# Fitting a minibinder to an NTF2 fold immunity protein

How should a binder meet a surface where charged arginines lie beside hydrophobic side chains and exposed backbone? This site on an NTF2 fold immunity protein domain-containing protein from Pseudomonadota poses that problem for a 90-residue minibinder. All structures and binding changes here are computed rather than measured.

Target sequence: MESVERLRCFIEDMLEWETSFGSKRRAHQREMPDDQEGRLCLVQDNREKLLGIFEKHLSSSALATTAQARLSTMGTARPPEYAQLIVEGTEAQVGKKVYIETYNEKSIVSRRRYSMVFDGEDSRVDAIYAWRESSDKWEKMRAI

Starting binder: GNEELEKALKSPESASEYLQKLKFNAQQTAISVYKREELVQQFEEIADQALDVIYDLDEAKEVSEELEKAVRETAEKHRELIEYAKRLLG

Computed backbone of the complex, before any changes:
């Protein structure tokens, strides 16, 4: 799978997960605030879904590192963090990696840069970088 | 600190922006302590609380006493959790 197509699919899957889990978690808190067992099951079910998305799209390095942080935190946002738009014309190969930028105007970290690696001909998401205006640098995010 | 919070409480928009930054910081802290499950859960709970108050603020015309109380409680819980985490981590 080509890098831009891989990234688009990953973002779509993450957006759907973030939106669905966020809505269900909020609804459960409103409707059944004292149901701790139900809350735990909801979180575990959605952790399994998130792991499936990561296994489908991420490099082995990302799976072993930044994915674990996200699986632990299970963070979501409204508006969604993964409402990311791929910025046309930003795909660039640097050595063995491909970099692609995205943008989300409504996010505190509005500009991102994804690094993609190859497993044979299959492109995989390896890391996310956030643009830090204070330092004019791309800084690697500790969680996908 | 307290001075930034008092400025934030002057309007629903500024209070919402304050809580958006607080939520983001709580989530980044949870990521940095992701191997400490108890701390992760507590910081994510602060982020969820902040988000709920943000939604109420986004629909408000003024910062009511209830909204002000909710913003202050969220900020205080976050501050206390940071102090607690600092003592645990050294």
């Amino acid at each position: 799978m080509e890098s831009v197509e891989r990234l688009r699919c990953f973002i779509e899957d993450m957006l759907e997960w973030e939106t669905s889990f966020g809505s269900k978690r909020r609804a459960h808190q409103r409707e059944m605030p004292d149901d701790q067992e139900g809350r735990l099951c909801l979180v575990q079910d959605n952790r399994e879904k998130l792991l499936g998305i990561f296994e489908k799209h991420l490099s082995s390095s990302a799976l072993a590192t930044t994915a674990q942080a996200r699986l632990s935190t299970m963070g979501t946002a409204r508006p969604p963090e993964y409402a990311q738009l791929i910025v046309e014309g930003t795909e660039a190969q640097v050595g063995k990696k491909v970099y692609i930028e995205t943008y989300n105007e409504k996010s505190i970290v509005s500009r991102r840069r994804y690094s993609m690696v190859f497993d044979g001909e299959d492109s995989r998401v390896d890391a996310i970088y956030a643009w830090r205006e204070s330092s004019d640098k791309w800084e690697k995010m500790r969680a996908i | 600190g307290n001075e930034e919070l008092e400025k934030a409480l002057k309007s629903p928009e500024s209070a919402s922006e304050y809580l958006q930054k607080l939520k983001f910081n709580a989530q980044q802290t949870a990521i940095s302590v992701y191997k400490r499950e108890e701390l992760v859960q507590q910081f994510e709970e602060i982020a969820d609380q902040a988000l709920d108050v943000i939604y109420d603020l986004d629909e408000a015309k003024e910062v009511s006493e209830e909204l002000e109380k909710a913003v202050r409680e969220t900020a205080e819980k976050h501050r206390e959790l940071i102090e607690y985490a600092k003592r645990l981590l050294g």

Each variant is compared with its parent, the best design so far. Edits always name binder residues.

## Phe24Glu

Problem: True or false: Phe24Glu is predicted to loosen binding.

Solution: True, greatly. In the parent, this helix 2 phenylalanine rests on target Ile108 and Val109. The variant cannot be placed reliably, plausibly because a carboxylate suits that hydrophobic patch poorly.

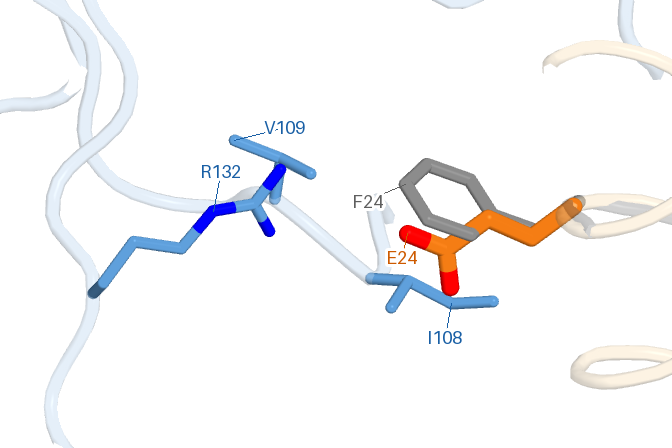
Phe24Glu, with the old side chain gray, the new one orange, and target Ile108, Val109 and Arg132 blue. Each close-up shows one of several predicted models, with close polar atoms joined by dashes; only those that persist from model to model count as bonds in the text.

## Tyr34Glu/Val40Thr

Problem: In which direction does Tyr34Glu/Val40Thr push predicted binding?

Solution: Sharply downward. The parent's loop residue Tyr34 covers target Gln68, Ala69 and Ser72, while its helix 3 Val40 meets target Thr73. No dependable complex emerges; both edits remove nonpolar surface, so either could be responsible.

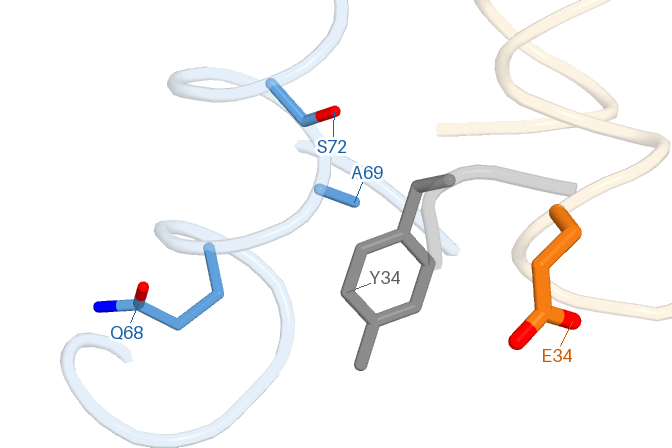
Tyr34Glu overlaid on the parent's pose, beside target Gln68, Ala69 and Ser72.

## Gln20Met/Val40Ala/Glu44Asp

Problem: Does Gln20Met/Val40Ala/Glu44Asp retain less predicted affinity than the parent?

Solution: Yes, far less. Binder Gln20, on helix 2, grazes target Ile108, and binder Val40 and Glu44 lean on target Thr73. Shortening those two may remove support, but the variant's placement is too uncertain to tell.

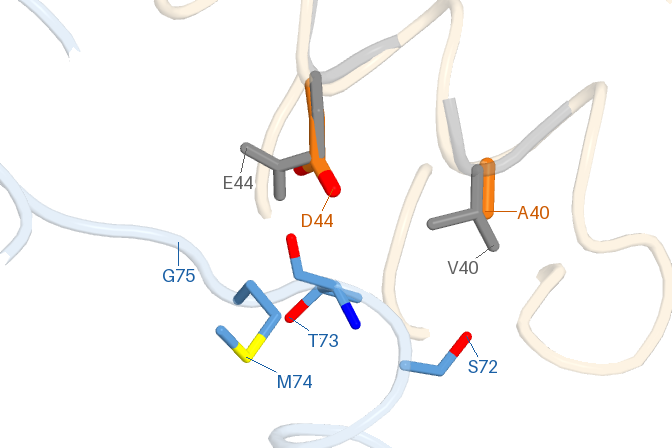
Glu44Asp and Val40Ala overlaid on the parent's pose, near target Ser72 through Gly75.

## Asp48Trp

Problem: Is Asp48Trp predicted to be a poorer binder than the parent?

Solution: No, a far better one, and it becomes the parent. This helix 3 position trades a salt bridge with target Arg25 for packing against target Phe21, Arg25 and Thr76. An arginine offers a hydrocarbon stem as well as charge, which may suit the broad indole. The binder also shifts: its Gln20 and Lys23 hydrogen-bond to the target backbone at Arg78 and Thr76 respectively, and its Asp56 pairs with target Arg26.

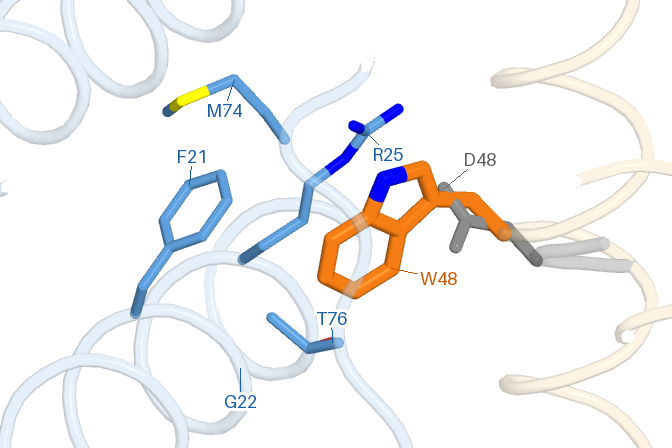
Asp48Trp beside target Phe21, Arg25 and Thr76.

## Ala30Ser/Tyr34Leu/Asp52Glu

Problem: True or false: Ala30Ser/Tyr34Leu/Asp52Glu is expected to bind less tightly than the parent.

Solution: True, by a wide margin. In the parent, Ala30 brushes target Thr73, Tyr34 covers target Gln68 and Ala69, and Asp52's backbone hydrogen-bonds to target Arg26. Losing the ring is a reasonable suspect, but three edits and no trustworthy structure leave the cause open.

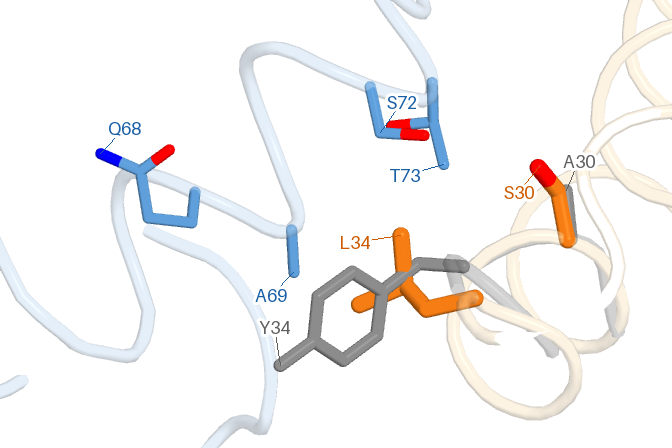
Tyr34Leu and Ala30Ser overlaid on the parent's pose, near target Gln68, Ala69, Ser72 and Thr73.

## Lys23Arg/Ser32Tyr/Val40Ser

Problem: Which way does Lys23Arg/Ser32Tyr/Val40Ser move modelled binding?

Solution: Strongly upward, and all three edits carry forward. On binder helix 2, Arg23 keeps the hydrogen bond to target Thr76's backbone and adds packing on target Ala77. Binder Tyr32 lies against target Arg142, which serine scarcely reaches, while position 40 stays marginal. Elsewhere, binder Gln27 bonds to target Thr73's backbone, and binder Ile54 meets target Arg78 as binder Gln20 loses its bond there. The added packing probably helps, though no edit is tested alone.

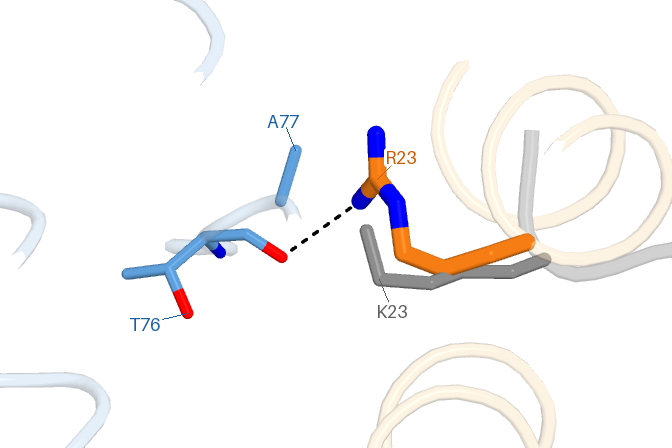
Lys23Arg beside target Thr76 and Ala77.

## Glu17Tyr/Glu44Met

Problem: Does Glu17Tyr/Glu44Met retain less computed affinity than the parent?

Solution: No, it holds more and becomes the parent. Tyrosine at helix 2 position 17 reaches target Ile108, whereas glutamate has no lasting contact. Binder Met44 still rests on target Thr73 but gives up a hydrogen bond to target Met74's backbone. Binder Gln27 swaps its backbone bond for packing on target Gly75, and binder Ile31 and Tyr34 gain packing too. Better nonpolar coverage may explain the pair's advantage.

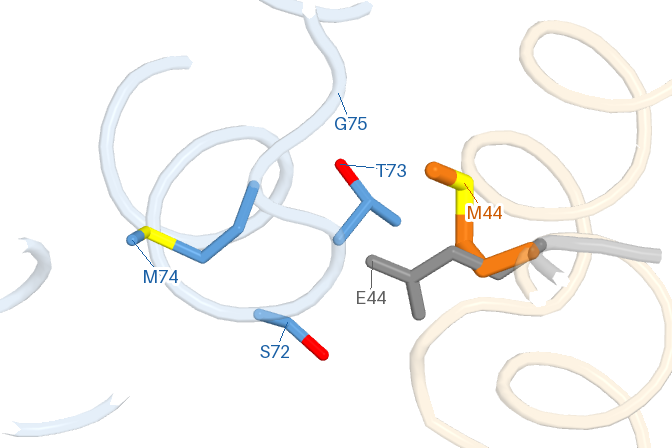
Glu44Met beside target Ser72 through Gly75.

## Ala30Leu

Problem: Is Ala30Leu expected to be a poorer binder?

Solution: Yes, far poorer. The helix 2 leucine packs against target Thr73, and binder Tyr32 gains a hydrogen bond to target Arg142. However, binder Gln27 loses target Gly75, and binder Tyr34 loses target Gln68 and Ala69. The extra bulk seems to prop its neighbours away.

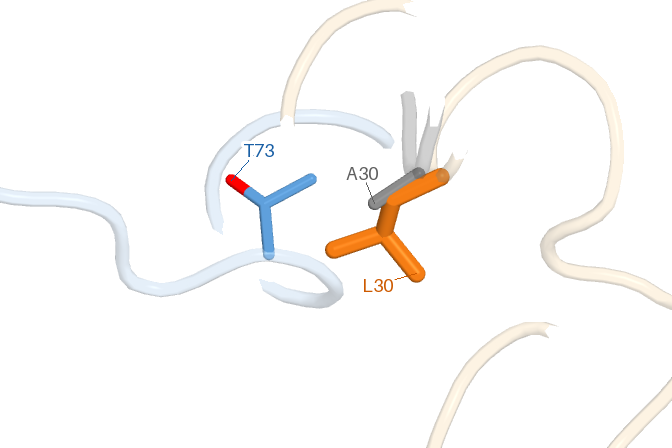
Ala30Leu beside target Thr73.

## Lys21Leu/Gln27Asn

Problem: True or false: Lys21Leu/Gln27Asn weakens predicted binding.

Solution: False; it is roughly equal, so the parent stays. On binder helix 2, Leu21 settles onto target Ile108, but the shorter Asn27 only skims target Gly75, and Ile31 loses target Thr73. Gain and loss may cancel.

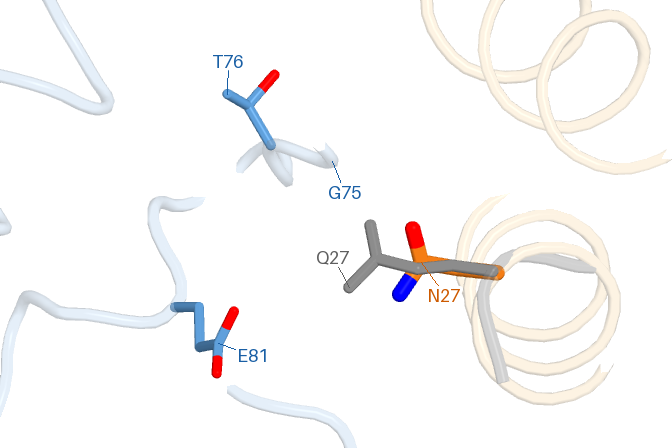
Gln27Asn near target Gly75, Thr76 and Glu81.

## Asp52Gln

Problem: In which direction does Asp52Gln push computed binding?

Solution: Hardly anywhere, and the parent stands. This helix 3 position exchanges a salt bridge with target Arg25 for a hydrogen bond to target Arg26. Its charge looks dispensable, perhaps because binder Gln27 and Gln41 also find new hydrogen bonds.

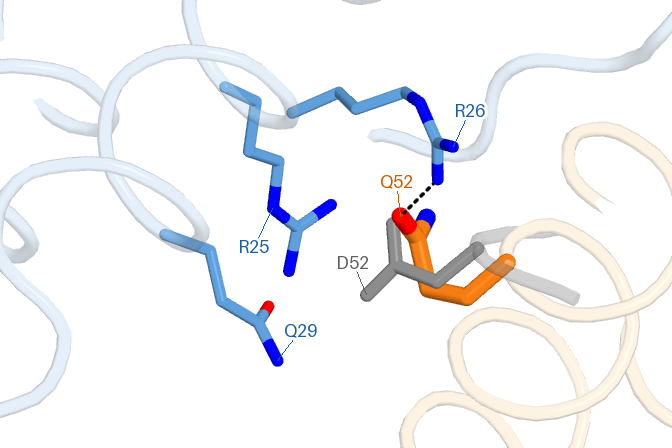
Asp52Gln near target Arg25, Arg26 and Gln29.

## Tyr55Gln

Problem: Does Tyr55Gln retain less predicted affinity?

Solution: No, about the same, and the edit is not kept. Glutamine on helix 3 lies against target Arg26 and Arg78 as tyrosine does, suggesting that a ring is optional. Binder Ile54's packing and Asp58's salt bridge with target Arg78 disappear at little apparent cost.

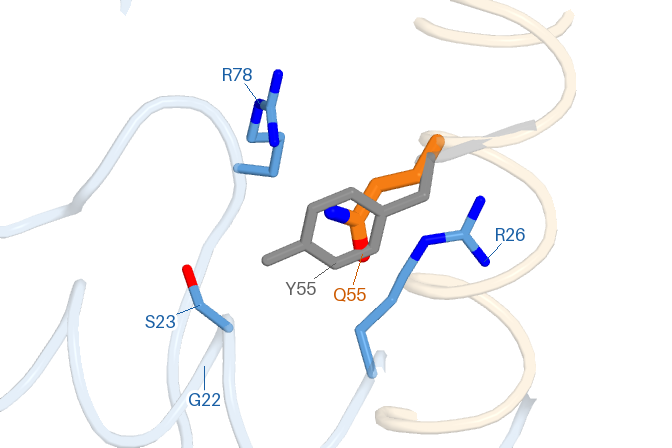
Tyr55Gln near target Arg26 and Arg78.

## Phe24Tyr/Leu51Asn

Problem: Is Phe24Tyr/Leu51Asn modelled as a poorer binder?

Solution: No, an equivalent one, leaving the parent in place. Binder Tyr24 keeps target Ile108 and Val109 and hydrogen-bonds to target Arg132. On helix 3, Asn51 replaces packing on target Ala77 and Arg78 with a bond to target Thr76's backbone, while binder Arg23 loses its own bond there. These exchanges may balance.

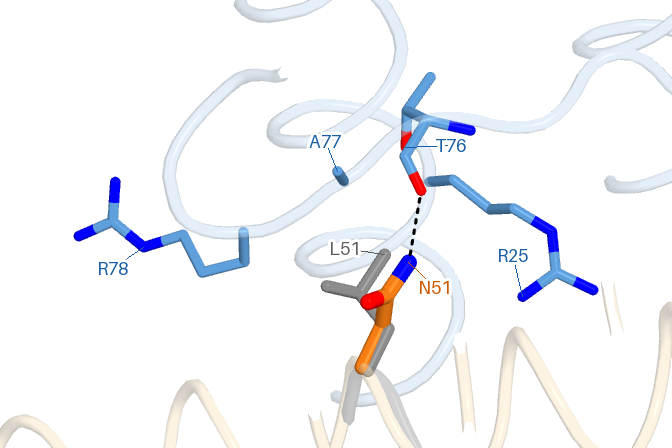
Leu51Asn near target Thr76, Ala77 and Arg78.

## Phe24Tyr/Gln42Arg

Problem: True or false: Phe24Tyr/Gln42Arg is predicted to bind less tightly.

Solution: False; it roughly matches the parent, which remains. Binder Tyr24 again bonds to target Arg132, and helix 3 position 42 makes no persistent contact either way. Binder Glu59 gains a salt bridge with target Arg30, yet the added contacts bring no clear benefit.

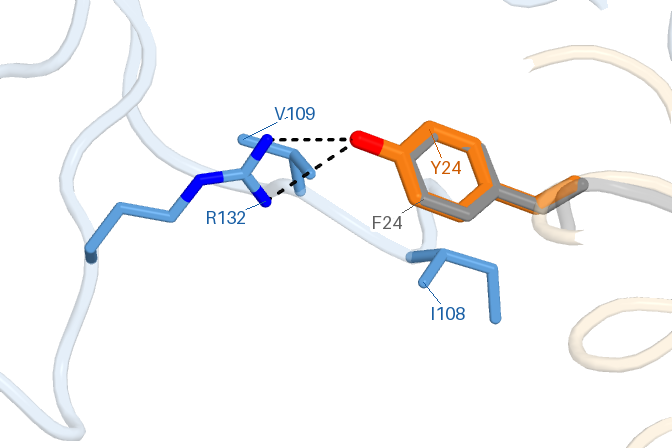
Phe24Tyr beside target Ile108, Val109 and Arg132.

## Arg23Phe/Tyr32Asp/Tyr34Val

Problem: Which way does Arg23Phe/Tyr32Asp/Tyr34Val push predicted binding?

Solution: Downward. Binder Phe23 touches target Thr76 and Ala77, but its ring cannot supply the hydrogen bond. Binder Asp32 turns packing on target Arg142 into a salt bridge, and the small Val34 merely grazes target Ser72. Any of the three could contribute.

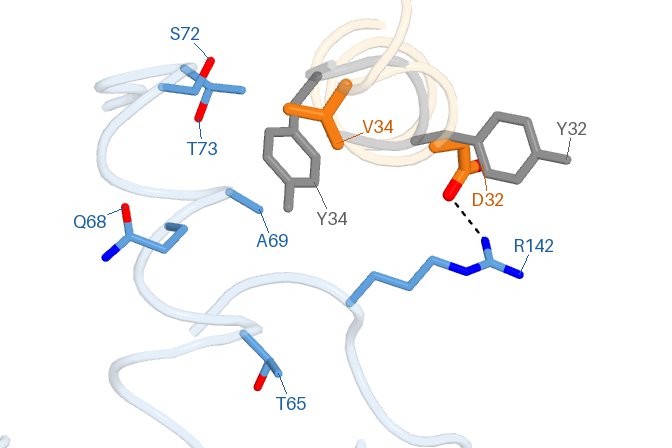
Tyr34Val and Tyr32Asp near target Gln68, Ala69, Ser72 and Arg142.

## Tyr34Phe/Leu51Tyr/Asp56Asn

Problem: Does Tyr34Phe/Leu51Tyr/Asp56Asn retain less modelled affinity?

Solution: Yes, much less. Binder Phe34 and Tyr51 keep their packing partners, but neutral Asn56 on helix 3 loses the salt bridge to target Arg26. The binder shifts, gaining polar contacts elsewhere while its Tyr17 and Arg23 lose theirs. Lost charge or added bulk at position 51 could drive this.

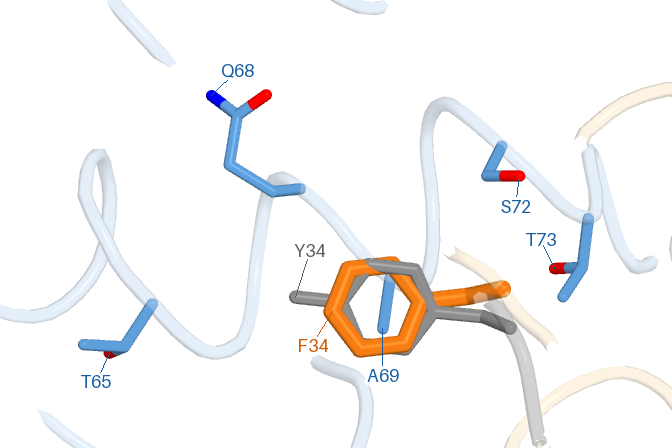
Tyr34Phe beside target Gln68, Ala69 and Ser72.

## Gln20Glu/Phe24Tyr

Problem: Is Gln20Glu/Phe24Tyr predicted to be a poorer binder?

Solution: No, a comparable one, and neither edit carries forward. Binder Glu20 firms up a glancing contact with target Ile108, and binder Tyr24 bonds to target Arg132. The cost of stripping water from polar groups may offset both.

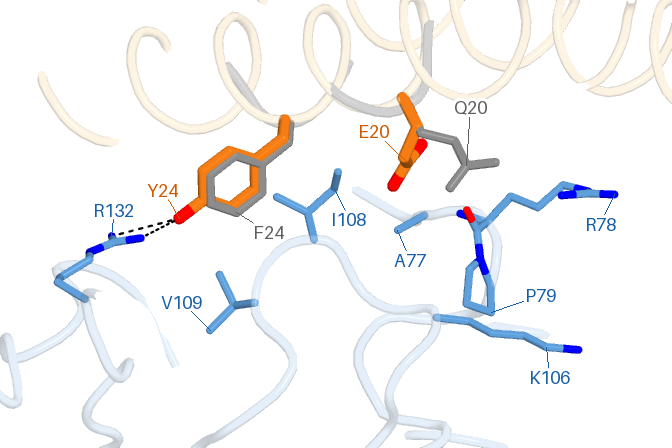
Phe24Tyr and Gln20Glu near target Lys106, Ile108, Val109 and Arg132.

## Phe24Tyr/Ser64Asp

Problem: True or false: Phe24Tyr/Ser64Asp loosens computed binding.

Solution: False; it is about level, and the parent stays. Binder loop position 64 has no stable target contact before or after, and Tyr24 repeats its packing and hydrogen bond. Every Phe24Tyr variant ties, suggesting that the ring matters more than the hydroxyl.

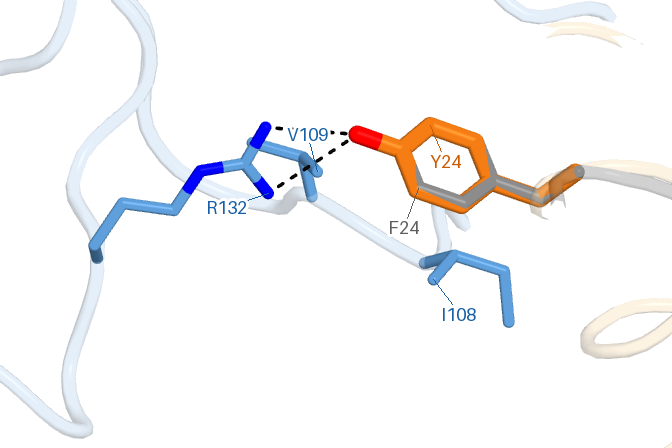
Phe24Tyr with target Ile108, Val109 and Arg132.

## The resulting design

The best design combines Asp48Trp, Lys23Arg/Ser32Tyr/Val40Ser and Glu17Tyr/Glu44Met. It is predicted to bind far better than the start, with a confidently modelled interface.

Final binder: GNEELEKALKSPESASYYLQKLRFNAQQTAIYVYKREELSQQFMEIAWQALDVIYDLDEAKEVSEELEKAVRETAEKHRELIEYAKRLLG

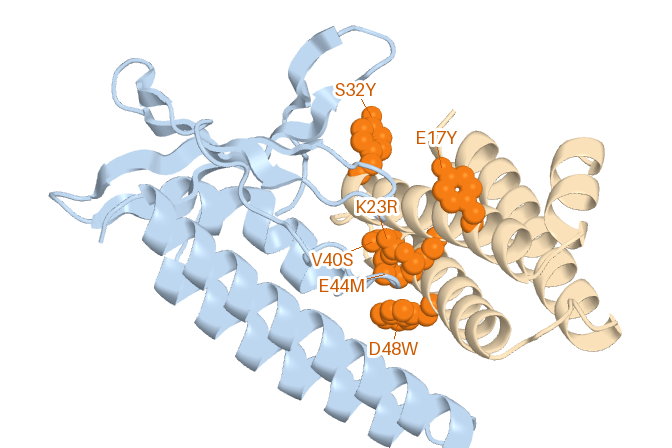
The final complex, with the target pale blue, the binder pale orange, and side chains that differ from the start as orange spheres.

## What does this target want?

The predictions favor broad packing from binder helices 2 and 3 and the loop between them. The clearest evidence supports tryptophan at 48 against target Arg25, and phenylalanine or tyrosine at 24 over target Ile108 and Val109. Grouped edits also point to an aromatic ring at 34, arginine at 23 reaching the target backbone, tyrosines at 17 and 32, and methionine at 44.

Although the site is rich in arginine, acidic partners are not always preferred: aspartate may matter at 56, but glutamine serves about as well at 52, as it does for tyrosine at 55. The predictions argue against glutamate at 24 and leucine's bulk at 30 and, less certainly, against removing the ring at 34.